# Design review: a nanobody against ribosomal protein bS16

The starting design is a 116-residue nanobody modeled against bS16, a protein of the bacterial small ribosomal subunit. It sits across two target helices and the loop that joins them. Every structure and outcome here comes from computing and comparing interfaces, and none is measured.

Target sequence: MLKIRLSRAGRKHIPFFHIVLTEHKQSAKHGYIKVLGFYNPITKELKFDEKDAASYIANGAQYSETLVKVLERSKK

Starting design: QLQLVESGGGLVQAGGSLRLSCTASGSSDIMGWFRQGPGKEREFVAVILIRLDVIYYVDSVKGRFTISRDNAKNTLYLQMNSLKSEDTAVYYCAARESLTTSLKYWGKGTRVTVSS

Co-folded model of the target and the binder:
């Protein structure tokens, strides 16, 4: 089962996230399949390949709840 | 248990149009259309990620099919224009209650036949 979620990146004290496609409940530390975008929670900058993500979602992939909330806020 | 009821299938000549409907018994985060042609596996057609307001189509139907939704009625539509014989299939509505789960519900399907 595939999941699309946030993966912490960047420096200590500087939060930054990749948006990644992973195996569900697999270790995200080494186990992601591809990067679909990024999110900076300080600046609120979001870059996300919605088209590529939607193809996985149509075939059964899941969003993490945290990512859904980030995406919802970005569309307001 | 989410229930889905499709309607609107029928026989139509190539170049024609049909509008499919799917009424759900409750709310969902994702609804979409799949189809199964004669002797083929079920394939994705179109999806709407309702919670995120994202729509995605398989390339073979882009520009010809339009997915839309009436939120008050929990009803999904598929407007199919410029129909081709290759579009002949049983069309299935599918839904998932949540973007964060994998559980999927299916309707019984509605048959669309496109004649030459």
């Amino acid at each position: 089962m595939l999941k699309i979620r946030l993966s912490r990146a960047g420096r200590k004290h500087i939060p930054f996230f990749h948006i990644v496609l992973t195996e569900h409940k697999q270790s995200a530390k080494h186990g992601y399949i591809k990067v679909l975008g990024f999110y900076n929670p300080i600046t609120k900058e979001l870059k996300f390949d919605e088209k590529d993500a939607a193809s996985y979602i149509a075939n059964g992939a899941q969003y993490s709840e945290t990512l859904v909330k980030v995406l919802e806020r970005s569309k307001k | 248990q989410l229930q889905l009821v499709e309607s609107g299938g029928g026989l139509v000549q190539a170049g024609g149009s049909l509008r499919l409907s799917c009424t759900a018994s409750g709310s969902s985060d994702i609804m979409g259309w799949f189809r199964q042609g004669p002797g083929k596996e079920r394939e994705f057609v179109a999806v709407i990620l309702i919670r995120l307001d994202v729509i995605y189509y398989v390339d073979s139907v882009k520009g010809r099919f339009t997915i839309s939704r009436d939120n008050a009625k929990n009803t999904l539509y598929l407007q199919m224009n410029s129909l081709k014989s290759e579009d002949t299939a049983v069309y299935y509505c599918a839904a998932r209650e949540s973007l964060t789960t994998s559980l999927k519900y299916w309707g019984k399907g509605t048959r669309v036949t496109v004649s030459s």

Numbering is sequential along each chain, with no antibody scheme applied. In the binder's CDR2 loop, R51 forms salt bridges with target E65 and E72 and lies against V68, while L49 and L52 cover a largely hydrophobic patch that includes target I57, Y63 and L71. In CDR3, R96 hydrogen-bonds to the backbone of target I57 and A61, and L99 pairs backbone to backbone with target Y63. Binder F44 and V47 meet target A58, and binder Y56 rests on target K51, A54 and S55.

Each candidate is made from the working design, the best one so far, and compared with it.

## The binding loops and the target's glutamates

Candidate 1 models I30L in CDR1 with T101R in CDR3, and the pair is predicted to enhance binding. Before and after, position 30 only grazes target I57 and position 101 only grazes target Q62. Elsewhere, binder T100 gains contact with target Y63, while R51 loses its salt bridge to target E65 and L99 leaves target V68. These shifts do not explain the gain, and neither edit can be credited alone. Both enter the working design.

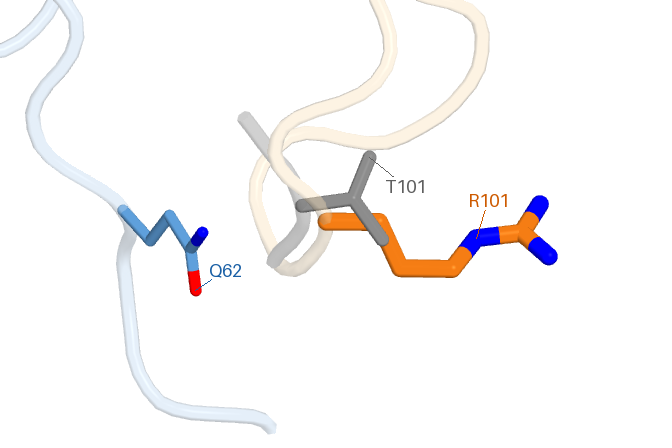
T101R beside target Q62, with the old side chain in gray, the new one in orange and target residues in blue. Throughout, dashed lines are the polar contacts of just the one model drawn; the discussion ignores those that don't recur across predictions.

Candidate 2, carrying R51S and the CDR3 edit L103W, is judged far worse than the working design in predicted binding. R51 normally lies on target V68 and pairs with E72, whereas L103 has no stable partner on the target. The variant cannot be placed reliably, so its contacts are unknown and this result alone cannot divide the blame.

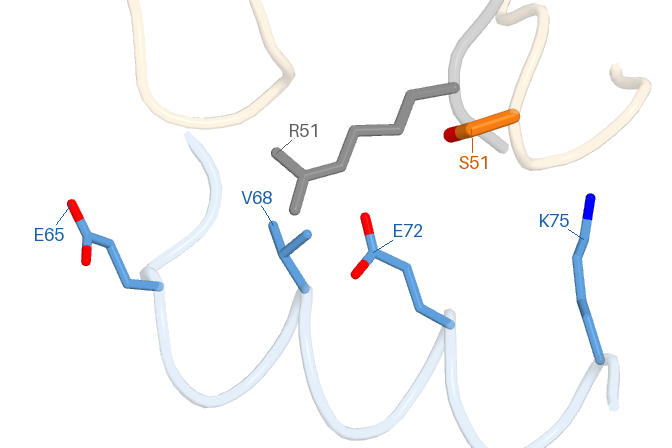
R51S with target E65, V68, E72 and K75.

With V54R in CDR2 and S102M in CDR3, candidate 3 is expected to rank below the working design as a binder. V54 only skims target E50 and A54, and arginine there makes a salt bridge with E50. M102 keeps the serine's contact with target M1 and adds Q62, to which binder T100 also gains a hydrogen bond. The added contacts do not account for the loss, though ordering two long, flexible side chains may cost more than they return.

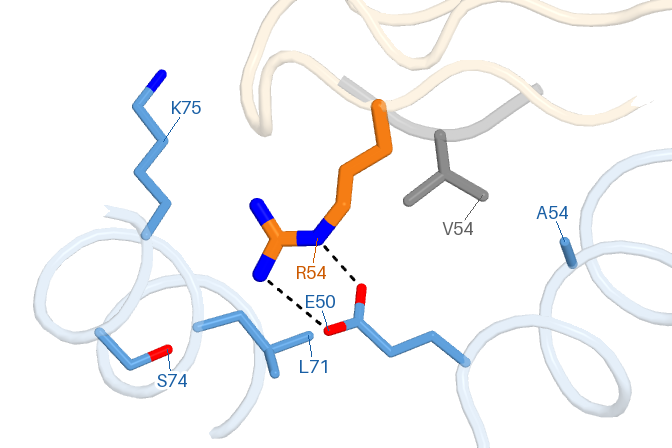
V54R with target E50, A54, L71, S74 and K75.

In candidate 4, R51V together with R96V severely hinders modeled binding. Valine can reproduce neither the salt bridge from R51 to target E72 nor the side-chain hydrogen bonds from R96 to the backbone of target I57 and A61. No dependable pose emerges, plausibly because two polar anchors go at once.

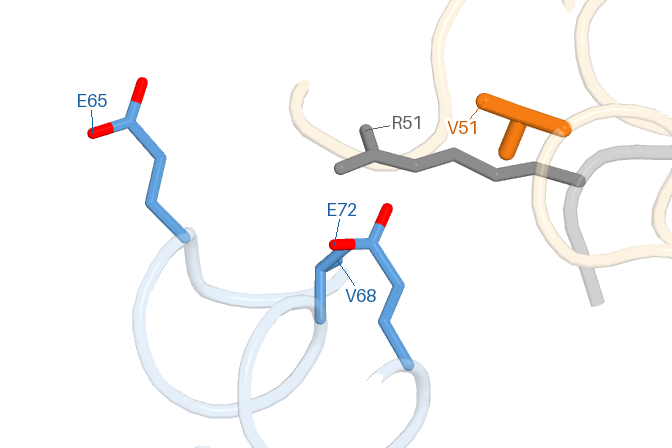
R51V with target E65, V68 and E72.

Candidate 5 is V54H alone, and the predicted call is worse. Valine brushes target E50 and A54, and histidine just as lightly brushes target E50 and K75. Like the earlier arginine, it is larger and more polar than valine, so a small nonpolar residue may suit this edge, although such faint contacts settle little.

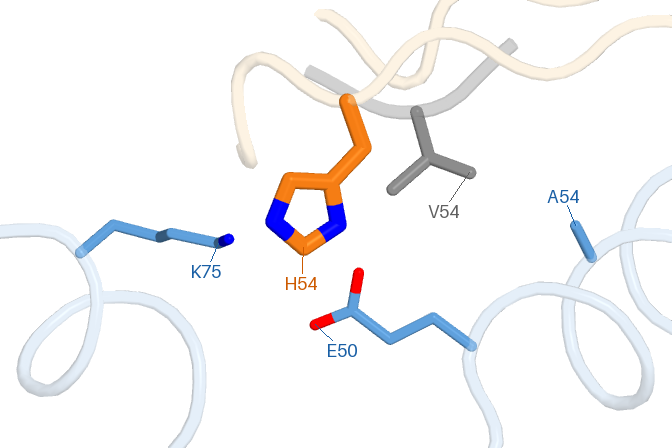
V54H with target E50, A54 and K75.

In candidate 6, R51S by itself leaves the nanobody a far weaker binder in the prediction. Serine hardly reaches target E72, and both the salt bridge and the packing against target V68 disappear. This edit is therefore enough for a large loss without L103W. Arginine probably suits the site because its long stem can lie across the valine while its charged tip meets the glutamate.

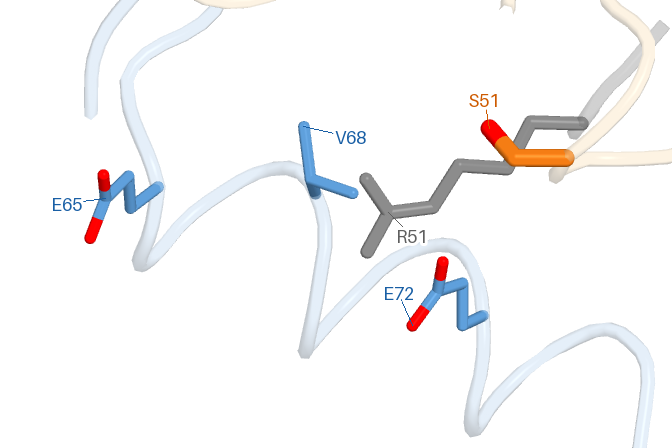
R51S with target E65, V68 and E72.

## Around the target's connecting loop

Candidate 7 models R96S, which appears to impair binding. The arginine donates hydrogen bonds to the backbone of target I57 and A61, where a helix gives way to the loop, and serine holds no lasting contact. Binder L30 and L49 gain packing on target I57 and Y63 respectively, while binder K62 comes near the like charge of target K51. Backbone carbonyls at a helix end are good acceptors for arginine, and losing them is the likely cost.

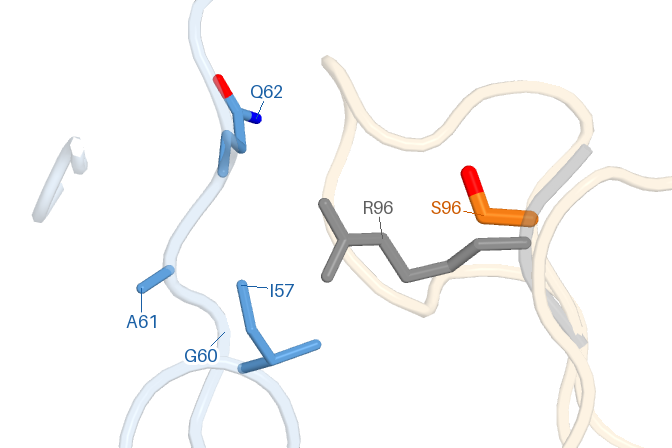
R96S with target I57, G60, A61 and Q62.

Set against the working design, candidate 8, the L103W variant, is predicted to bind worse. Leucine makes no consistent contact, whereas tryptophan hydrogen-bonds to the backbone of target I57 and A58. Binder Y56 gains target I57 and L99 gains target V68, but R51 comes off target V68 and T100 off target Y63. The bulky ring may win its own bonds by shifting the rest of the interface into a poorer fit.

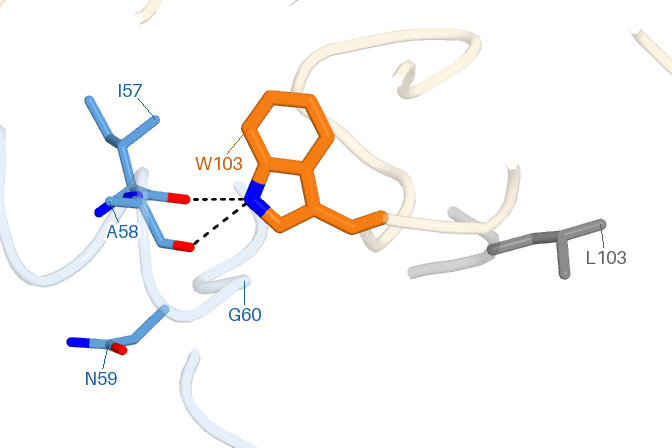
L103W with target I57, A58, N59 and G60, the old binder laid onto the new pose.

With Y56L, just past CDR2, and R96G, candidate 9 is expected to rank far below the working design. L56 keeps the tyrosine's contacts with target A54 and S55 and adds K51, but G96 loses the bonds to the target backbone. Gains elsewhere, including a restored salt bridge from R51 to target E65, do not compensate. R96G is the natural suspect after R96S, and glycine may also loosen CDR3, but the share due to Y56L is unknown.

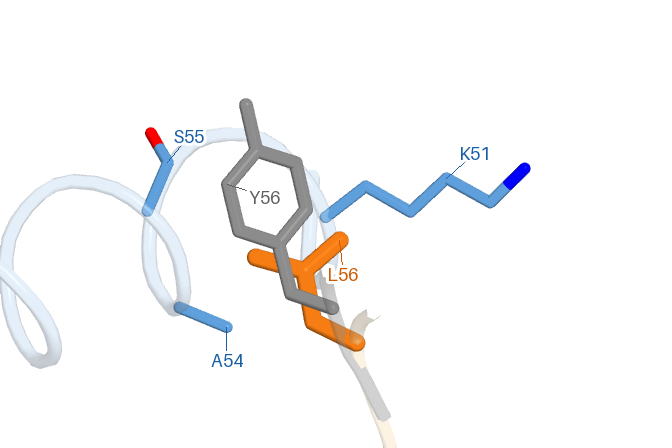
Y56L with target K51, A54 and S55.

For candidate 10, R96L with R101Q greatly hinders predicted binding. Leucine has no side-chain donor for the target backbone and finds no other stable contact. Q101 stays peripheral, as the arginine is, just touching target A61 and Q62. Binder S102 gains a hydrogen bond to target Q62, while Y56 loses target A54 and T100 loses target Y63. Hydrophobic bulk seems no substitute for R96, though R101Q may contribute to the loss.

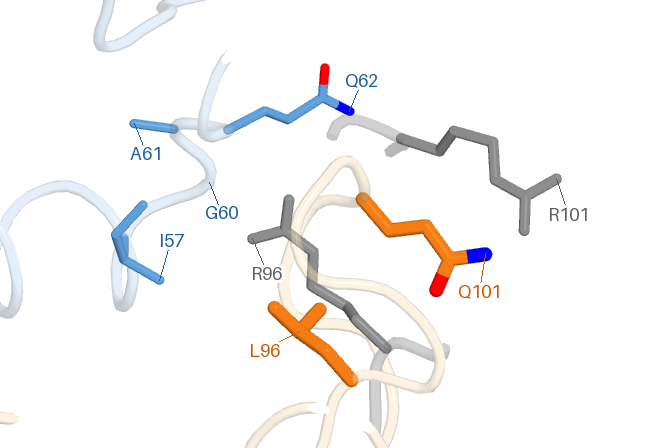
R96L and R101Q with target I57, G60, A61 and Q62.

## CDR2 and the helix bearing target V68 and E72

For candidate 11, R51W, the computed call is far worse. Tryptophan offers ample surface that might replace the arginine's packing on target V68, but no charge to pair with target E72. The complex has no trustworthy pose, so lost charge and awkward bulk both remain possible causes.

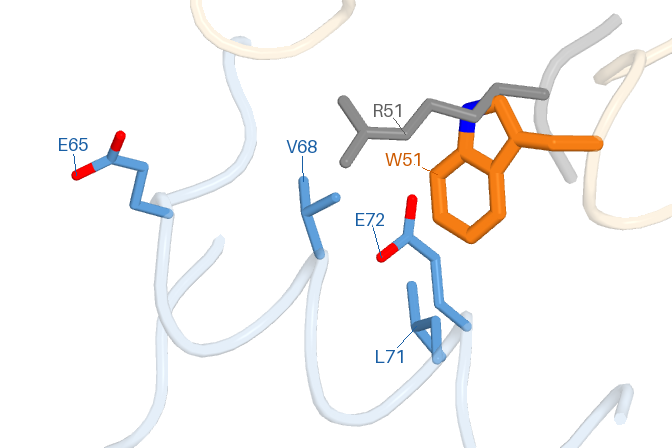
R51W with target E65, V68, L71 and E72.

R51Y renders candidate 12 far less able to bind in the model. Tyrosine can donate a hydrogen bond but cannot replace the salt bridge to target E72, and again the binder's placement is uncertain. Serine and both aromatics fare badly as single edits, which suggests that the site needs positive charge on a long, flexible side chain.

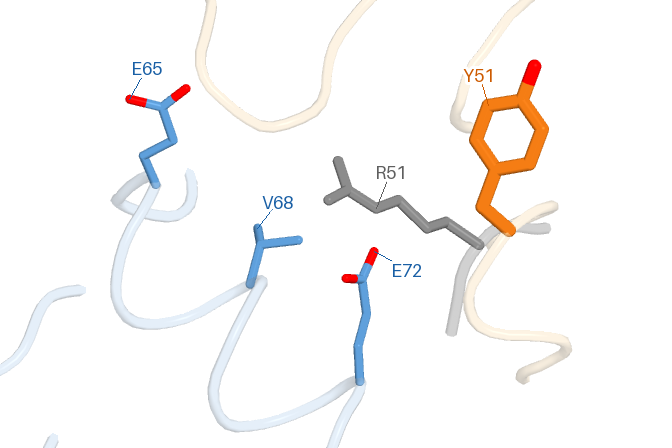
R51Y with target E65, V68 and E72.

Candidate 13 combines L49G with R51Y and appears to impair modeled binding severely. Glycine removes the side chain that covers target I57, on top of the loss of the arginine's contacts, and no reliable pose results. Since R51Y is already very damaging alone, this says little about position 49.

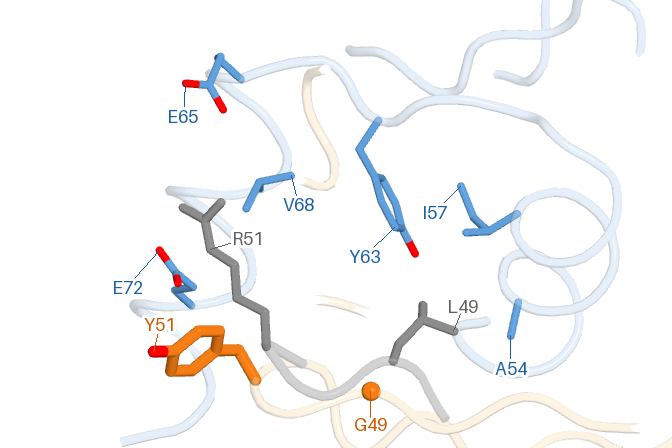
R51Y and L49G with target A54, I57, Y63, E65, V68 and E72, the variant laid onto the earlier design's pose.

## The framework face and the flank of CDR3

Candidate 14, the Y56G variant, is judged better than the working design in predicted binding. The tyrosine lies on target A54 and S55, while glycine scarcely meets A54. Other binder residues gain packing, however: L30 on target I57, F44 on target S55 and V47 on target A54. Removing the ring may let this face settle more closely against the helix. Y56G is carried forward.

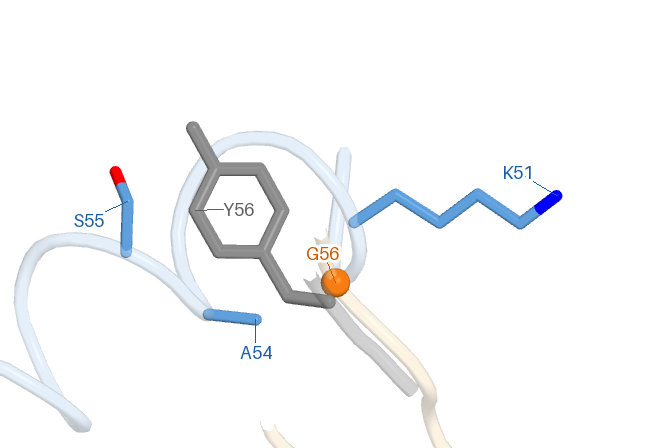
Y56G with target K51, A54 and S55.

With K104S in CDR3, candidate 15 is predicted to rank about level with the new working design. The lysine's hydrogen bond to the backbone of target A58 goes, serine makes no steady contact in its place, and binder L30 slips off target I57. That bond seems worth little, perhaps because water competes well for a flexible lysine. The edit is not kept.

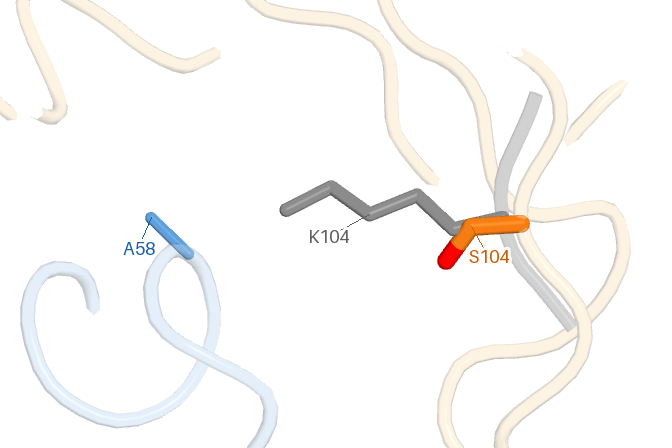
K104S beside target A58.

In candidate 16, the CDR3 edit T100Q is roughly neutral for computed binding. Threonine rests against target Y63 and E65. Glutamine still lies on E65 and adds hydrogen bonds to it, to the backbone of target Y63 and, through its own backbone, to target Q62. Binder L52 meanwhile loses contact with target E72. The new bonds may only repay the cost of stripping water from polar groups, and T100 stays.

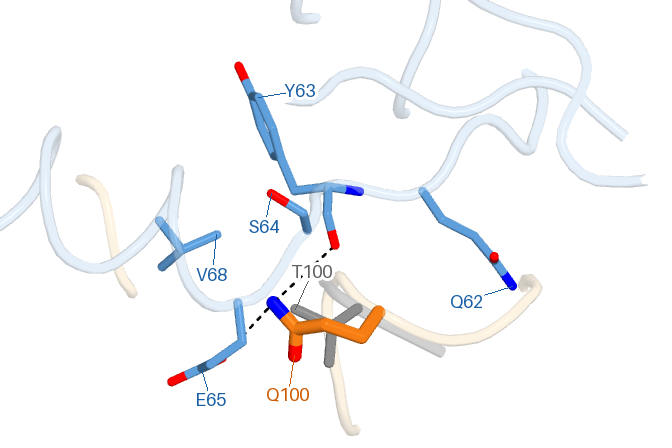
T100Q with target Q62, Y63, S64, E65 and V68.

Candidate 17 is K104Y, and the predicted call is better. Tyrosine keeps the lysine's hydrogen bond to the backbone of target A58 and also packs against that residue. Binder S102 gains contact with target Q62, while L30 loses target I57 and V47 loses target A54. Because serine and lysine perform alike here, the added ring packing is a likelier source of the gain than the bond alone. K104Y is kept.

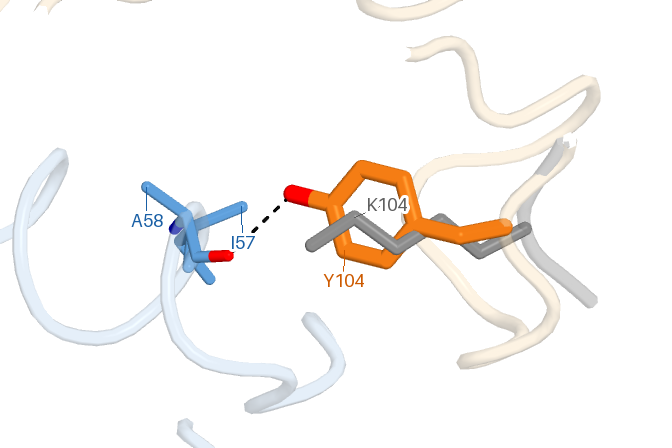
K104Y with target I57 and A58.

## The interface as a whole

The best design is candidate 17, which carries I30L, Y56G, T101R and K104Y. It is predicted to bind far better than the starting design, and its interface is modeled with confidence.

Final design: QLQLVESGGGLVQAGGSLRLSCTASGSSDLMGWFRQGPGKEREFVAVILIRLDVIGYVDSVKGRFTISRDNAKNTLYLQMNSLKSEDTAVYYCAARESLTRSLYYWGKGTRVTVSS

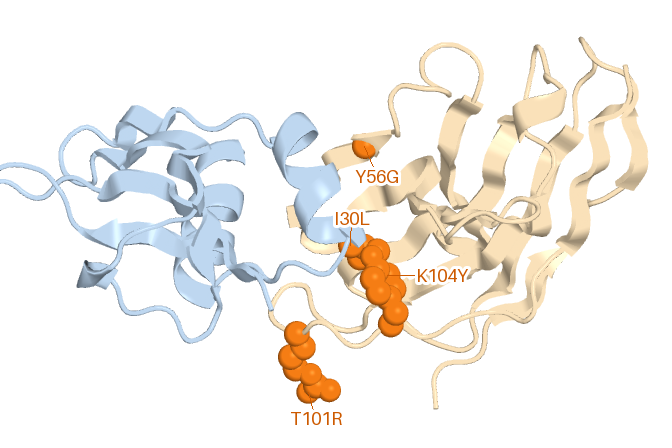
The whole final complex, with the target in pale blue, the binder in pale orange and the side chains that differ from the start as orange spheres.

The predictions favor a binder anchored by arginines at 51 and 96. R51 crosses target V68 and, in the final model, forms salt bridges with both E65 and E72. R96 donates hydrogen bonds to the backbone of target I57 and A61. Around them, binder F44, V47, L49 and L52 supply hydrophobic packing, and L99 pairs with the backbone of target Y63, although none of these is tested by a single edit.

At the margins, the predictions favor glycine over tyrosine at binder position 56, a small nonpolar valine at 54, and at 104 a tyrosine that both packs and hydrogen-bonds at target A58. L30 and R101 are supported only as a pair. The changes to avoid are uncharged replacements for either anchor, larger polar residues at 54 and tryptophan at 103. An extra hydrogen bond or salt bridge is not enough on its own to improve predicted binding to this target.